# Nanobody design against a bacterial DUF115 protein

A phenylalanine on a strand of the target, a bacterial DUF115 domain-containing protein, marks this site. The starting nanobody surrounds its ring with framework and CDR side chains, and also reaches neighboring loops and a helix rich in charged residues.

Target: MGHNVVALITKQKPIKEKLEFIEMPNFVEKGFYIIPLNACHSIYLEKKWGIYLEEDEEYFGGLGNIIYLKTIEKIAIEIGITDYALIGTDYFGGIGSQAAKVYKNSKQITIKNAKNYDENCLVGVDINSTLRAIGVIKERNKDEFDTINLSHYRCFEKYYEKYEKYCEE

Starting nanobody: EVQLVESGGGQVETGGSLRLSCQASGSTSTIFRMAWFRQRPGKEREFVATIKVINGFTTYGSSVKGRFTISRDNAKSTVYLQMNSLKPEDTAVYYCYAMTYDSESWGQGTQVTVSS

This is the structural model for those sequences.
């Protein structure tokens, strides 16, 4: 089975009432919150919040699962998180890529010696480096990704079906 | 479960064109990605093209970009691969692939043979 997600990962507890208001699910694994993102839902939020997007606005996500960083950062502010990893996967049929970015004190930071990714429109560093930066301590014989069971969260499309209309032009 | 049936393979001369079709059946409403892969003689299976169902975004393997086009019909149950400017190195078994929320499915494959 493939792995096709865009998500925020954080040790900080998000504000439950804010998540409910914008209709975003979350999951908890080993003390970390997994907060899935969706491109069509992000368009709904952009309209709801009146987010101004410039022609060359930076985005994150792969193969039509594009979410603008400005929108992602506003989501993080609304749900009350400042330290988080933004992760993306696009794995299918035994191939694919990943990317991630990390935020501390609501600012994107760089990680020394991280592996760079720039494939399938996913641009960033390796997911494991960002998970270490937000405090994942890997278990013996597991990487950080597997330590917090991210391999079990392969697709979140079903949680955002009602927003599909926002991707239709 | 999703079942996939490819068609349209055959023999064609260098420079020719073929159009492959893949029809999905079963629980097709949960498909969010369809793709084509191929296995050339003596090689590992490789990615050819993919399309995301919700928004129609496509991407291609570097060896076929500009020559092959993936598309999907409005019913969202059939995917096509238009192969133009075919070369002998495109000779392969072509496999349809579908990804659903909780599974992936492969077709049986269809042979494409490009002669010099």
């Amino acid at each position: 089975m493939g792995h096709n997600v865009v998500a925020l990962i954080t040790k900080q507890k998000p504000i439950k009432e804010k998540l409910e208001f914008i209709e975003m699910p979350n999951f908890v694994e080993k003390g970390f919150y997994i907060i899935p993102l969706n491109a069509c839902h992000s368009i709904y939020l952009e309209k709801k919040w009146g987010i101004y997007l410039e022609e060359d606005e930076e985005y994150f996500g792969g193969l039509g699962n594009i979410i603008y960083l400005k929108t992602i950062e506003k989501i993080a502010i609304e749900i009350g998180i400042t330290d988080y990893a933004l992760i993306g996967t696009d794995y299918f049929g035994g191939i694919g890529s990943q990317a991630a970015k990390v935020y501390k004190n609501s600012k994107q930071i760089t990680i020394k010696n991280a592996k760079n990714y720039d494939e399938n429109c996913l641009v960033g560093v390796d997911i494991n480096s960002t998970l270490r930066a937000i405090g994942v301590i890997k278990e013996r014989n597991k990487d950080e990704f597997d330590t917090i069971n991210l391999s079990h969260y392969r697709c979140f499309e079903k949680y955002y079906e009602k927003y599909e209309k926002y991707c239709e032009e | 479960e999703v079942q996939l049936v490819e068609s349209g393979g055959g023999q064609v001369e260098t420079g020719g064109s073929l159009r492959l079709s893949c029809q999905a059946s079963g629980s097709t409403s949960t498909i969010f990605r369809m793709a084509w892969f191929r296995q050339r003689p003596g090689k590992e299976r490789e990615f050819v093209a993919t399309i995301k169902v919700i928004n129609g975004f496509t991407t291609y393997g570097s060896s076929v970009k500009g020559r092959f086009t993936i598309s999907r019909d409005n019913a969202k149950s059939t995917v096509y691969l238009q192969m133009n400017s075919l070369k002998p190195e495109d000779t392969a078994v072509y496999y349809c692939y579908a990804m659903t929320y909780d599974s992936e499915s492969w077709g049986q494959g269809t042979q494409v043979t490009v002669s010099s």

All structures and binding effects here are computed, and none has been tested experimentally. Numbering runs sequentially along each chain rather than by an antibody scheme. Each step applies its swaps to the current lead, initially the starting nanobody.

## F57Y and E104D

After F57Y and E104D, predicted affinity is higher, and this variant becomes the current lead. In CDR2, Tyr57 lies against the target's Leu63 and Gly64, as phenylalanine did. In CDR3, Glu104 rested on the target's Met1, whereas the shorter Asp104 hydrogen-bonds to the Gly2 backbone and forms a salt bridge with Arg154. That pairing plausibly helps, though neither swap is tried alone.

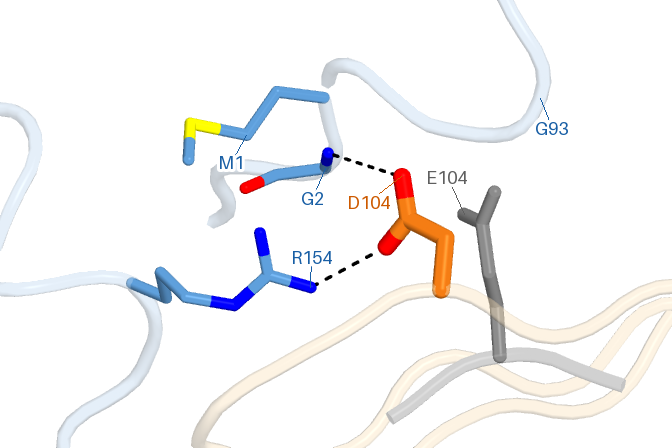
E104D, with the old side chain in gray, the new one in orange, and target Met1, Gly2, Gly93 and Arg154 in blue. In every panel, a dashed line is a polar contact in that particular model; only those that persist from model to model count as bonds in the text.

## T50A and I54P

T50A with I54P, compared with the current lead, is predicted to reduce affinity. Both lie in CDR2. Ala50 still meets the target's Phe92, but Pro54 only grazes Glu164, where isoleucine covered both Glu157 and Glu164. Shorter reach and a constrained backbone may contribute.

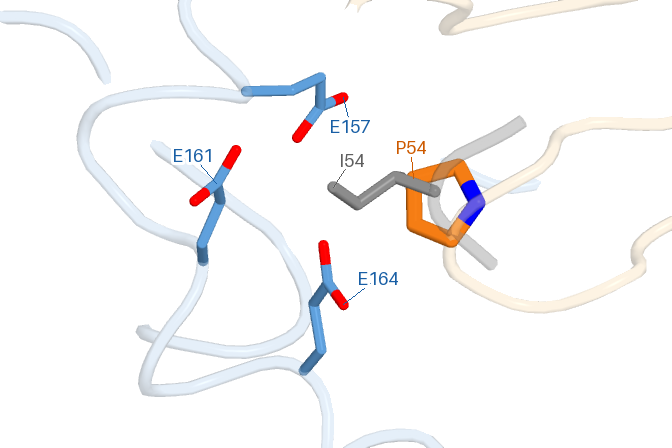
I54P beside target Glu157, Glu161 and Glu164.

## R33T and Y101G

Modeled binding after R33T and Y101G deteriorates sharply, and no reliable pose emerges. In the current lead, CDR1's Arg33 pairs with the target's Asp90 and leans on Phe92, while CDR3's Tyr101 covers Cys155 and Lys158. Threonine cannot supply the charge, nor glycine the surface.

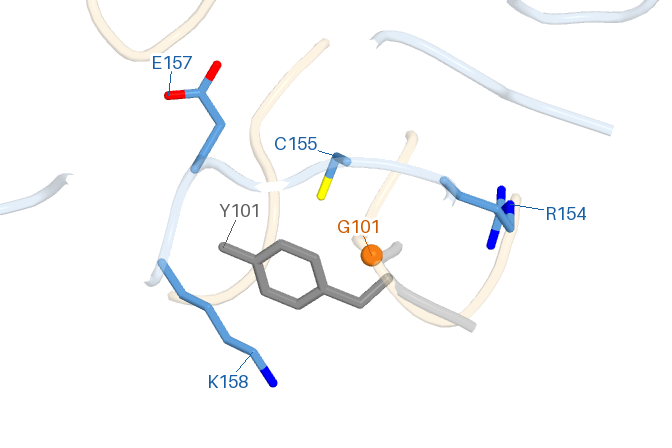
Y101G with target Arg154, Cys155, Glu157 and Lys158.

## N55S and Y97N

With N55S and Y97N, affinity will probably fall steeply. The binder's Asn55 only brushes the target's Gly64, but Tyr97 in CDR3 lies against Phe92 and Gly93 and hydrogen-bonds to the Gly93 backbone. Losing that ring is the likelier cause, although the variant's pose is too uncertain to inspect.

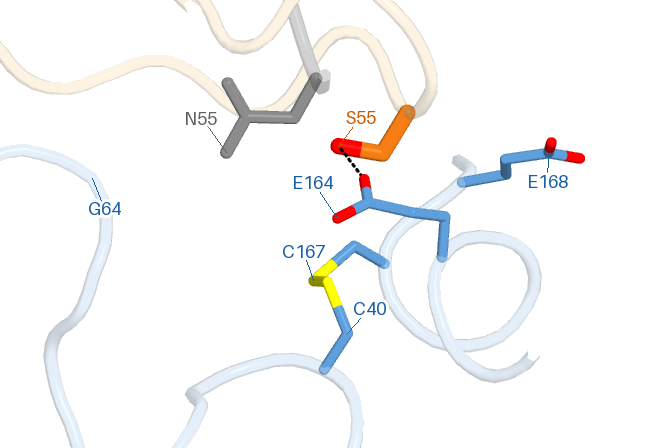
N55S near target Cys40, Gly64, Glu164 and Cys167.

## M34Y, Y57A, D102T and S103G

The predicted affinity of the M34Y, Y57A, D102T and S103G variant comes out far behind the current lead. Position 34 has no lasting target contact either way. Ala57 keeps the target's Leu63 but misses Gly64, and CDR3 positions 102 and 103 let go of Arg154. Flexibility from glycine could loosen that loop.

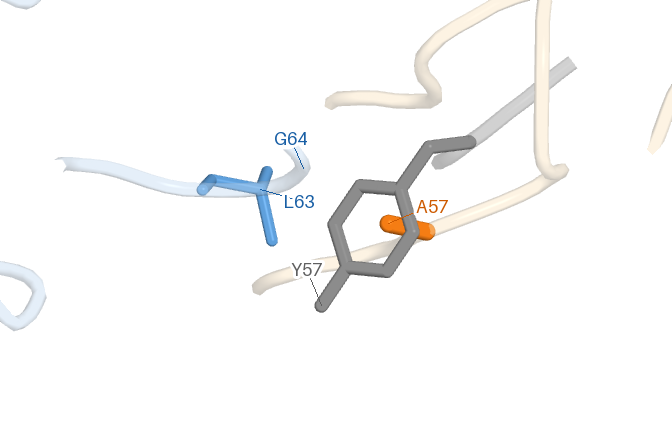
Y57A with target Leu63 and Gly64.

## Y57I and Y101R

The prediction for Y57I with Y101R is that binding deteriorates greatly. Ile57 also misses the target's Gly64. Arg101 keeps the backbone hydrogen bond to the target's Arg154, but gives up Cys155 and brings a positive charge near Lys158, which probably repels it.

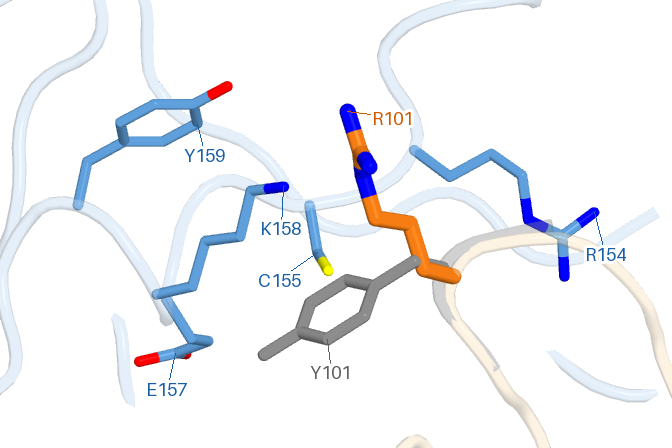
Y101R among target Arg154, Cys155, Glu157, Lys158 and Tyr159.

## Y57K and Y97W

After Y57K and Y97W, expected affinity is much lower, with no dependable pose. Lysine removes the ring lying on the target's Leu63 and Gly64. Tryptophan remains aromatic, but is bulkier and lacks tyrosine's hydroxyl, so it may fit poorly at Phe92 and Gly93.

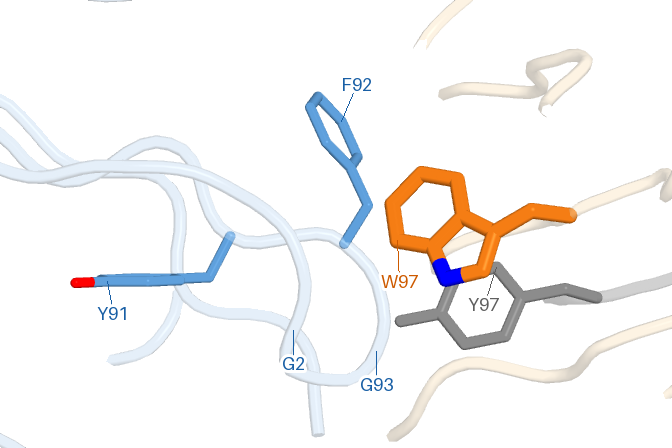
Y97W beside target Gly2, Tyr91, Phe92 and Gly93.

## K52L, Y57S, M99Q and D102T

Together, K52L, Y57S, M99Q and D102T are predicted to reduce affinity greatly. In CDR2, Leu52 settles against the target's Leu63 and Gly64, which lysine only skimmed, while Ser57 loses Gly64. In CDR3, Gln99 trades methionine's packing on the target's Gly2 and His3 for a hydrogen bond to Asn4, and Thr102 leaves Arg154. The new contacts apparently fail to offset the losses.

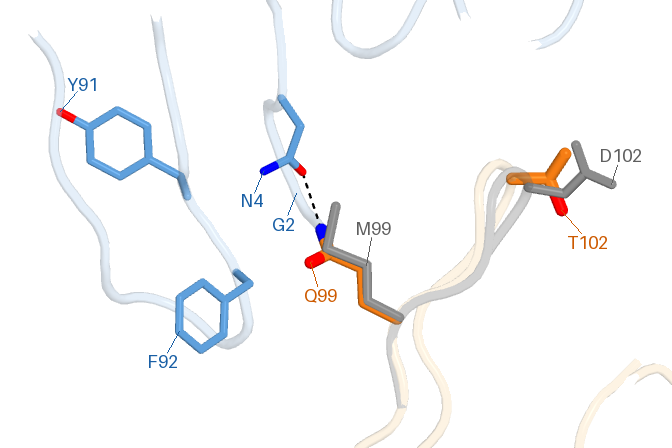
M99Q and D102T with target Gly2, Asn4, Tyr91 and Phe92, the old binder laid onto the new pose.

## R33H and Y97I

Computed binding after R33H and Y97I worsens markedly. His33 touches the target's Asn4 but loses the Asp90 salt bridge and the Phe92 contact. Ile97 makes no stable contact, and framework Trp106 loses the target's Gly93. Hydrophobicity alone seems unable to replace tyrosine's reach and hydrogen bond.

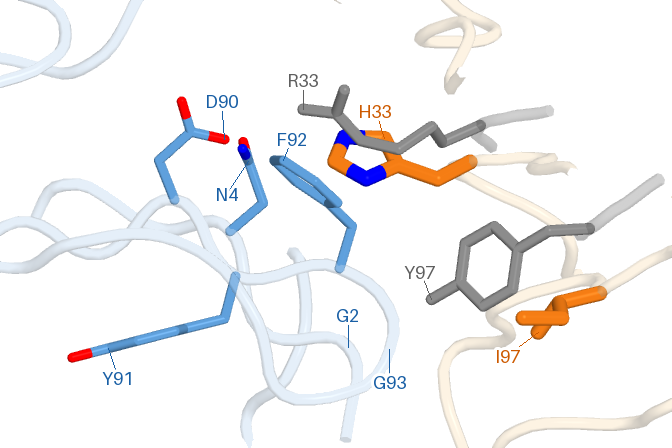
R33H and Y97I with target Gly2, Asn4, Asp90, Tyr91, Phe92 and Gly93.

## Y57S, M99Q, T100S and D102T

Given Y57S, M99Q, T100S and D102T, affinity will probably drop sharply. The swaps remove the ring over the target's Leu63 and the methionine on Gly2 and His3, and alter the CDR3 stretch beside Arg154. Without a trustworthy pose, the contacts cannot show which matters most.

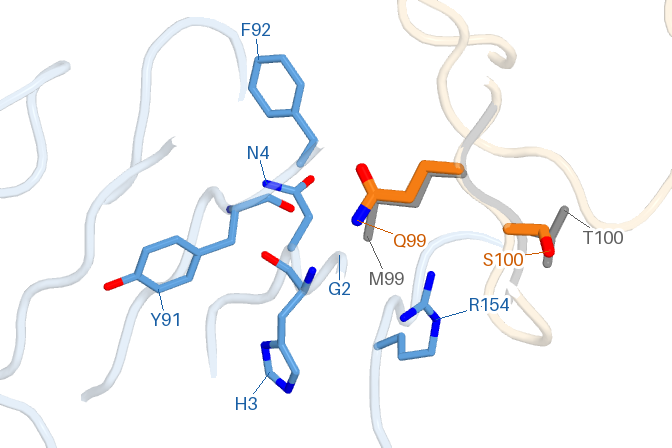
M99Q and T100S near target Gly2, His3, Asn4, Tyr91, Phe92 and Arg154, the variant laid onto the earlier design's pose.

## F32I

The F32I variant comes out ahead in predicted affinity and becomes the current lead. In CDR1, Phe32 touched the target's Asn4 and Cys155, while Ile32 meets Cys155 and Glu157. The binder's Met99 now reaches Arg154, and its Tyr101 hydrogen-bonds to Glu161. The smaller side chain may let CDR3 settle better.

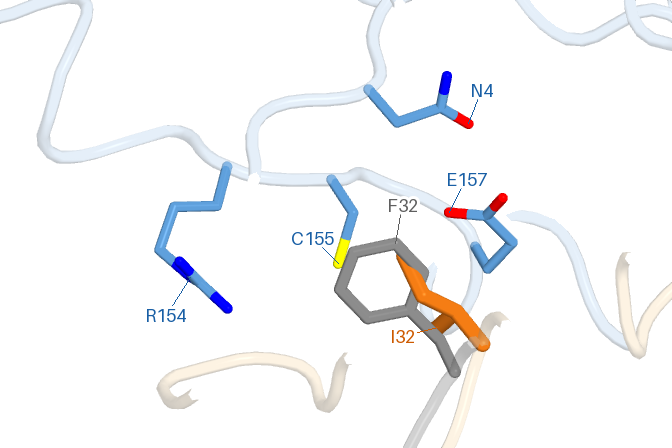
F32I with target Asn4, Arg154, Cys155 and Glu157.

## S103D

For S103D, the takeaway is that modeled binding holds about steady, so the current lead stays. Serine's backbone hydrogen bond to the target's Arg154 gives way to a glancing contact, and aspartate forms no salt bridge. That bond therefore looks dispensable.

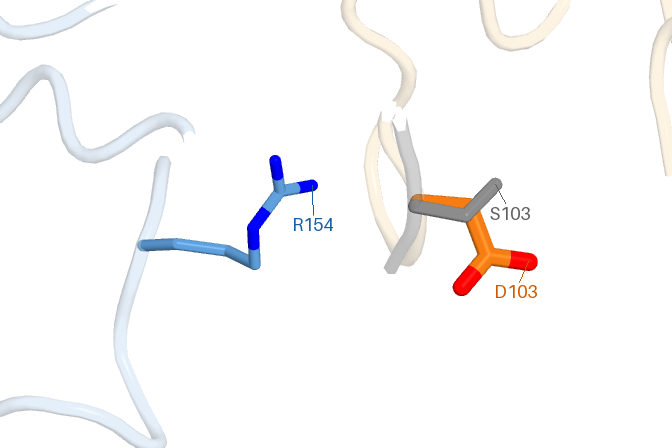
S103D beside target Arg154.

## T30S, I32Y, M99Q and D104E

After T30S, I32Y, M99Q and D104E, predicted affinity is lower. Position 30 stays clear of the target. Tyr32 and Gln99 both hydrogen-bond to the target's Asn4, but methionine's broad packing disappears. Glu104 reaches the target's Met1 and the Gly93 backbone, abandoning Gly2 and the Arg154 salt bridge. A weaker hold on Arg154 may outweigh the added bonds.

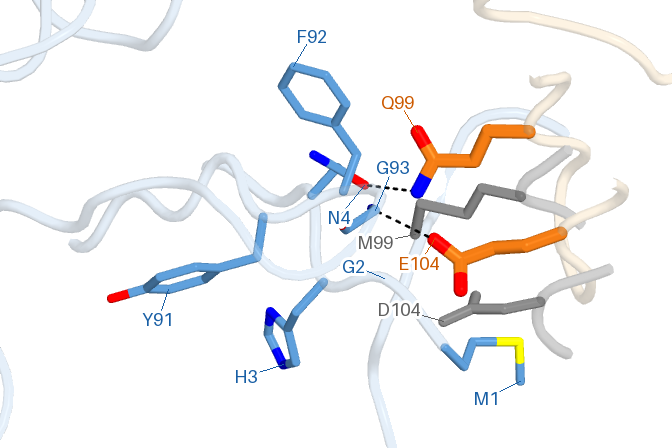
M99Q and D104E with target Met1, Gly2, His3, Asn4, Tyr91, Phe92 and Gly93.

## T50I and I54L

T50I with I54L is predicted to reduce affinity heavily. Ile50 still touches the target's Phe92 and Leu54 still touches Glu164, but the pose shifts. The binder's Arg33 and Ala35 lose Phe92, with Arg33 gaining a salt bridge to Glu157. Crowding around the ring is a possible cause.

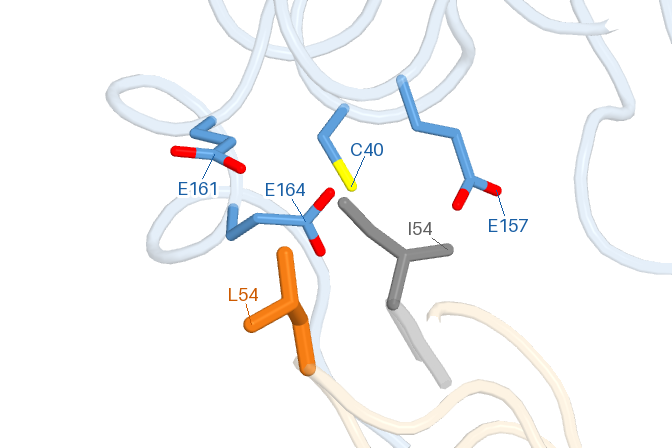
I54L near target Cys40, Glu157, Glu161 and Glu164.

## T50I

Modeled binding after T50I alone deteriorates severely, so this swap suffices for a large loss. Ile50 keeps contact with the target's Phe92, but the binder's Ala35 loses it, and Lys52 exchanges its Leu63 backbone bond for a salt bridge with Glu157. The space seems too tight for isoleucine.

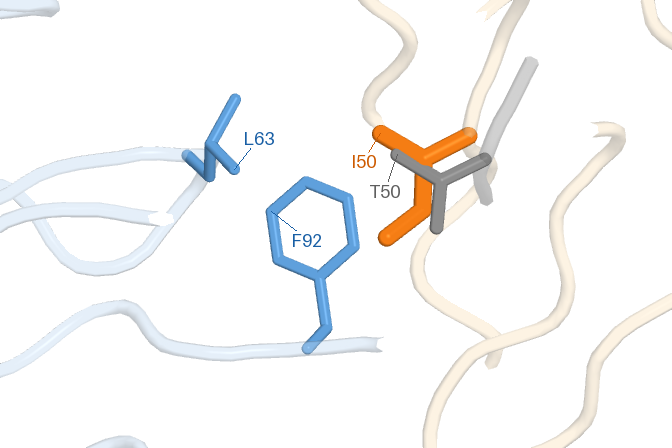
T50I with target Leu63 and Phe92.

## K52R, N55S, T100D and S103K

With K52R, N55S, T100D and S103K, affinity will probably increase, and all these swaps are kept. Arg52 preserves the hydrogen bond to the target's Leu63 backbone, adding contact with Gly64 and Asn65 and a salt bridge to Asp90. Ser55 and Asp100 retain their predecessors' bonds to the target's Gly64 and Arg154, respectively, while Lys103 only skims Arg154. Arginine's long, forked side chain is the likeliest contributor, though it is never tried alone.

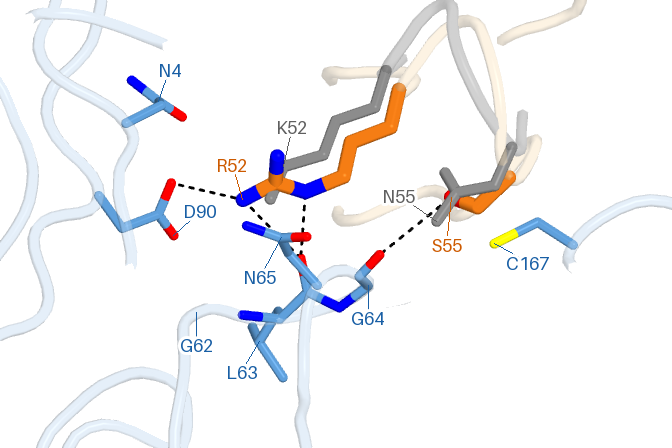
K52R and N55S with target Asn4, Gly62, Leu63, Gly64, Asn65, Asp90 and Cys167.

## What the predictions favor

The best design carries F32I, K52R, N55S, F57Y, T100D, S103K and E104D. Its interface is modeled with confidence, and its predicted binding is far better than the starting nanobody's.

Final nanobody: EVQLVESGGGQVETGGSLRLSCQASGSTSTIIRMAWFRQRPGKEREFVATIRVISGYTTYGSSVKGRFTISRDNAKSTVYLQMNSLKPEDTAVYYCYAMDYDKDSWGQGTQVTVSS

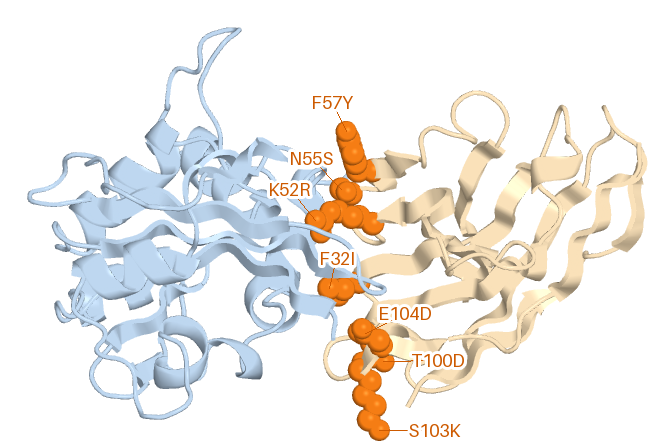
The final complex, with the target in pale blue, the binder in pale orange, and side chains that differ from the start as orange spheres.

The predictions favor enclosing the target's Phe92 and its adjoining loop with the binder's Phe37, Phe47, Tyr97 and Trp106, alongside a compact Thr50. They also favor matched charges: binder arginines at 33 and 52 for the target's Asp90, and aspartate at 104 for Arg154.

Around this core, the preferred binder has isoleucines at 32 and 54 against the acidic helix, a flat ring at 57 over the target's Leu63 and Gly64, methionine at 99 along the target's N-terminal strand, and tyrosine at 101 beside Lys158 and Glu161. Position 103 appears tolerant.

The clearest thing to avoid is isoleucine at 50. Evidence from combined swaps also argues against replacing Arg33 or Tyr97, removing the ring at 57, making 99 polar, or putting a positive charge at 101.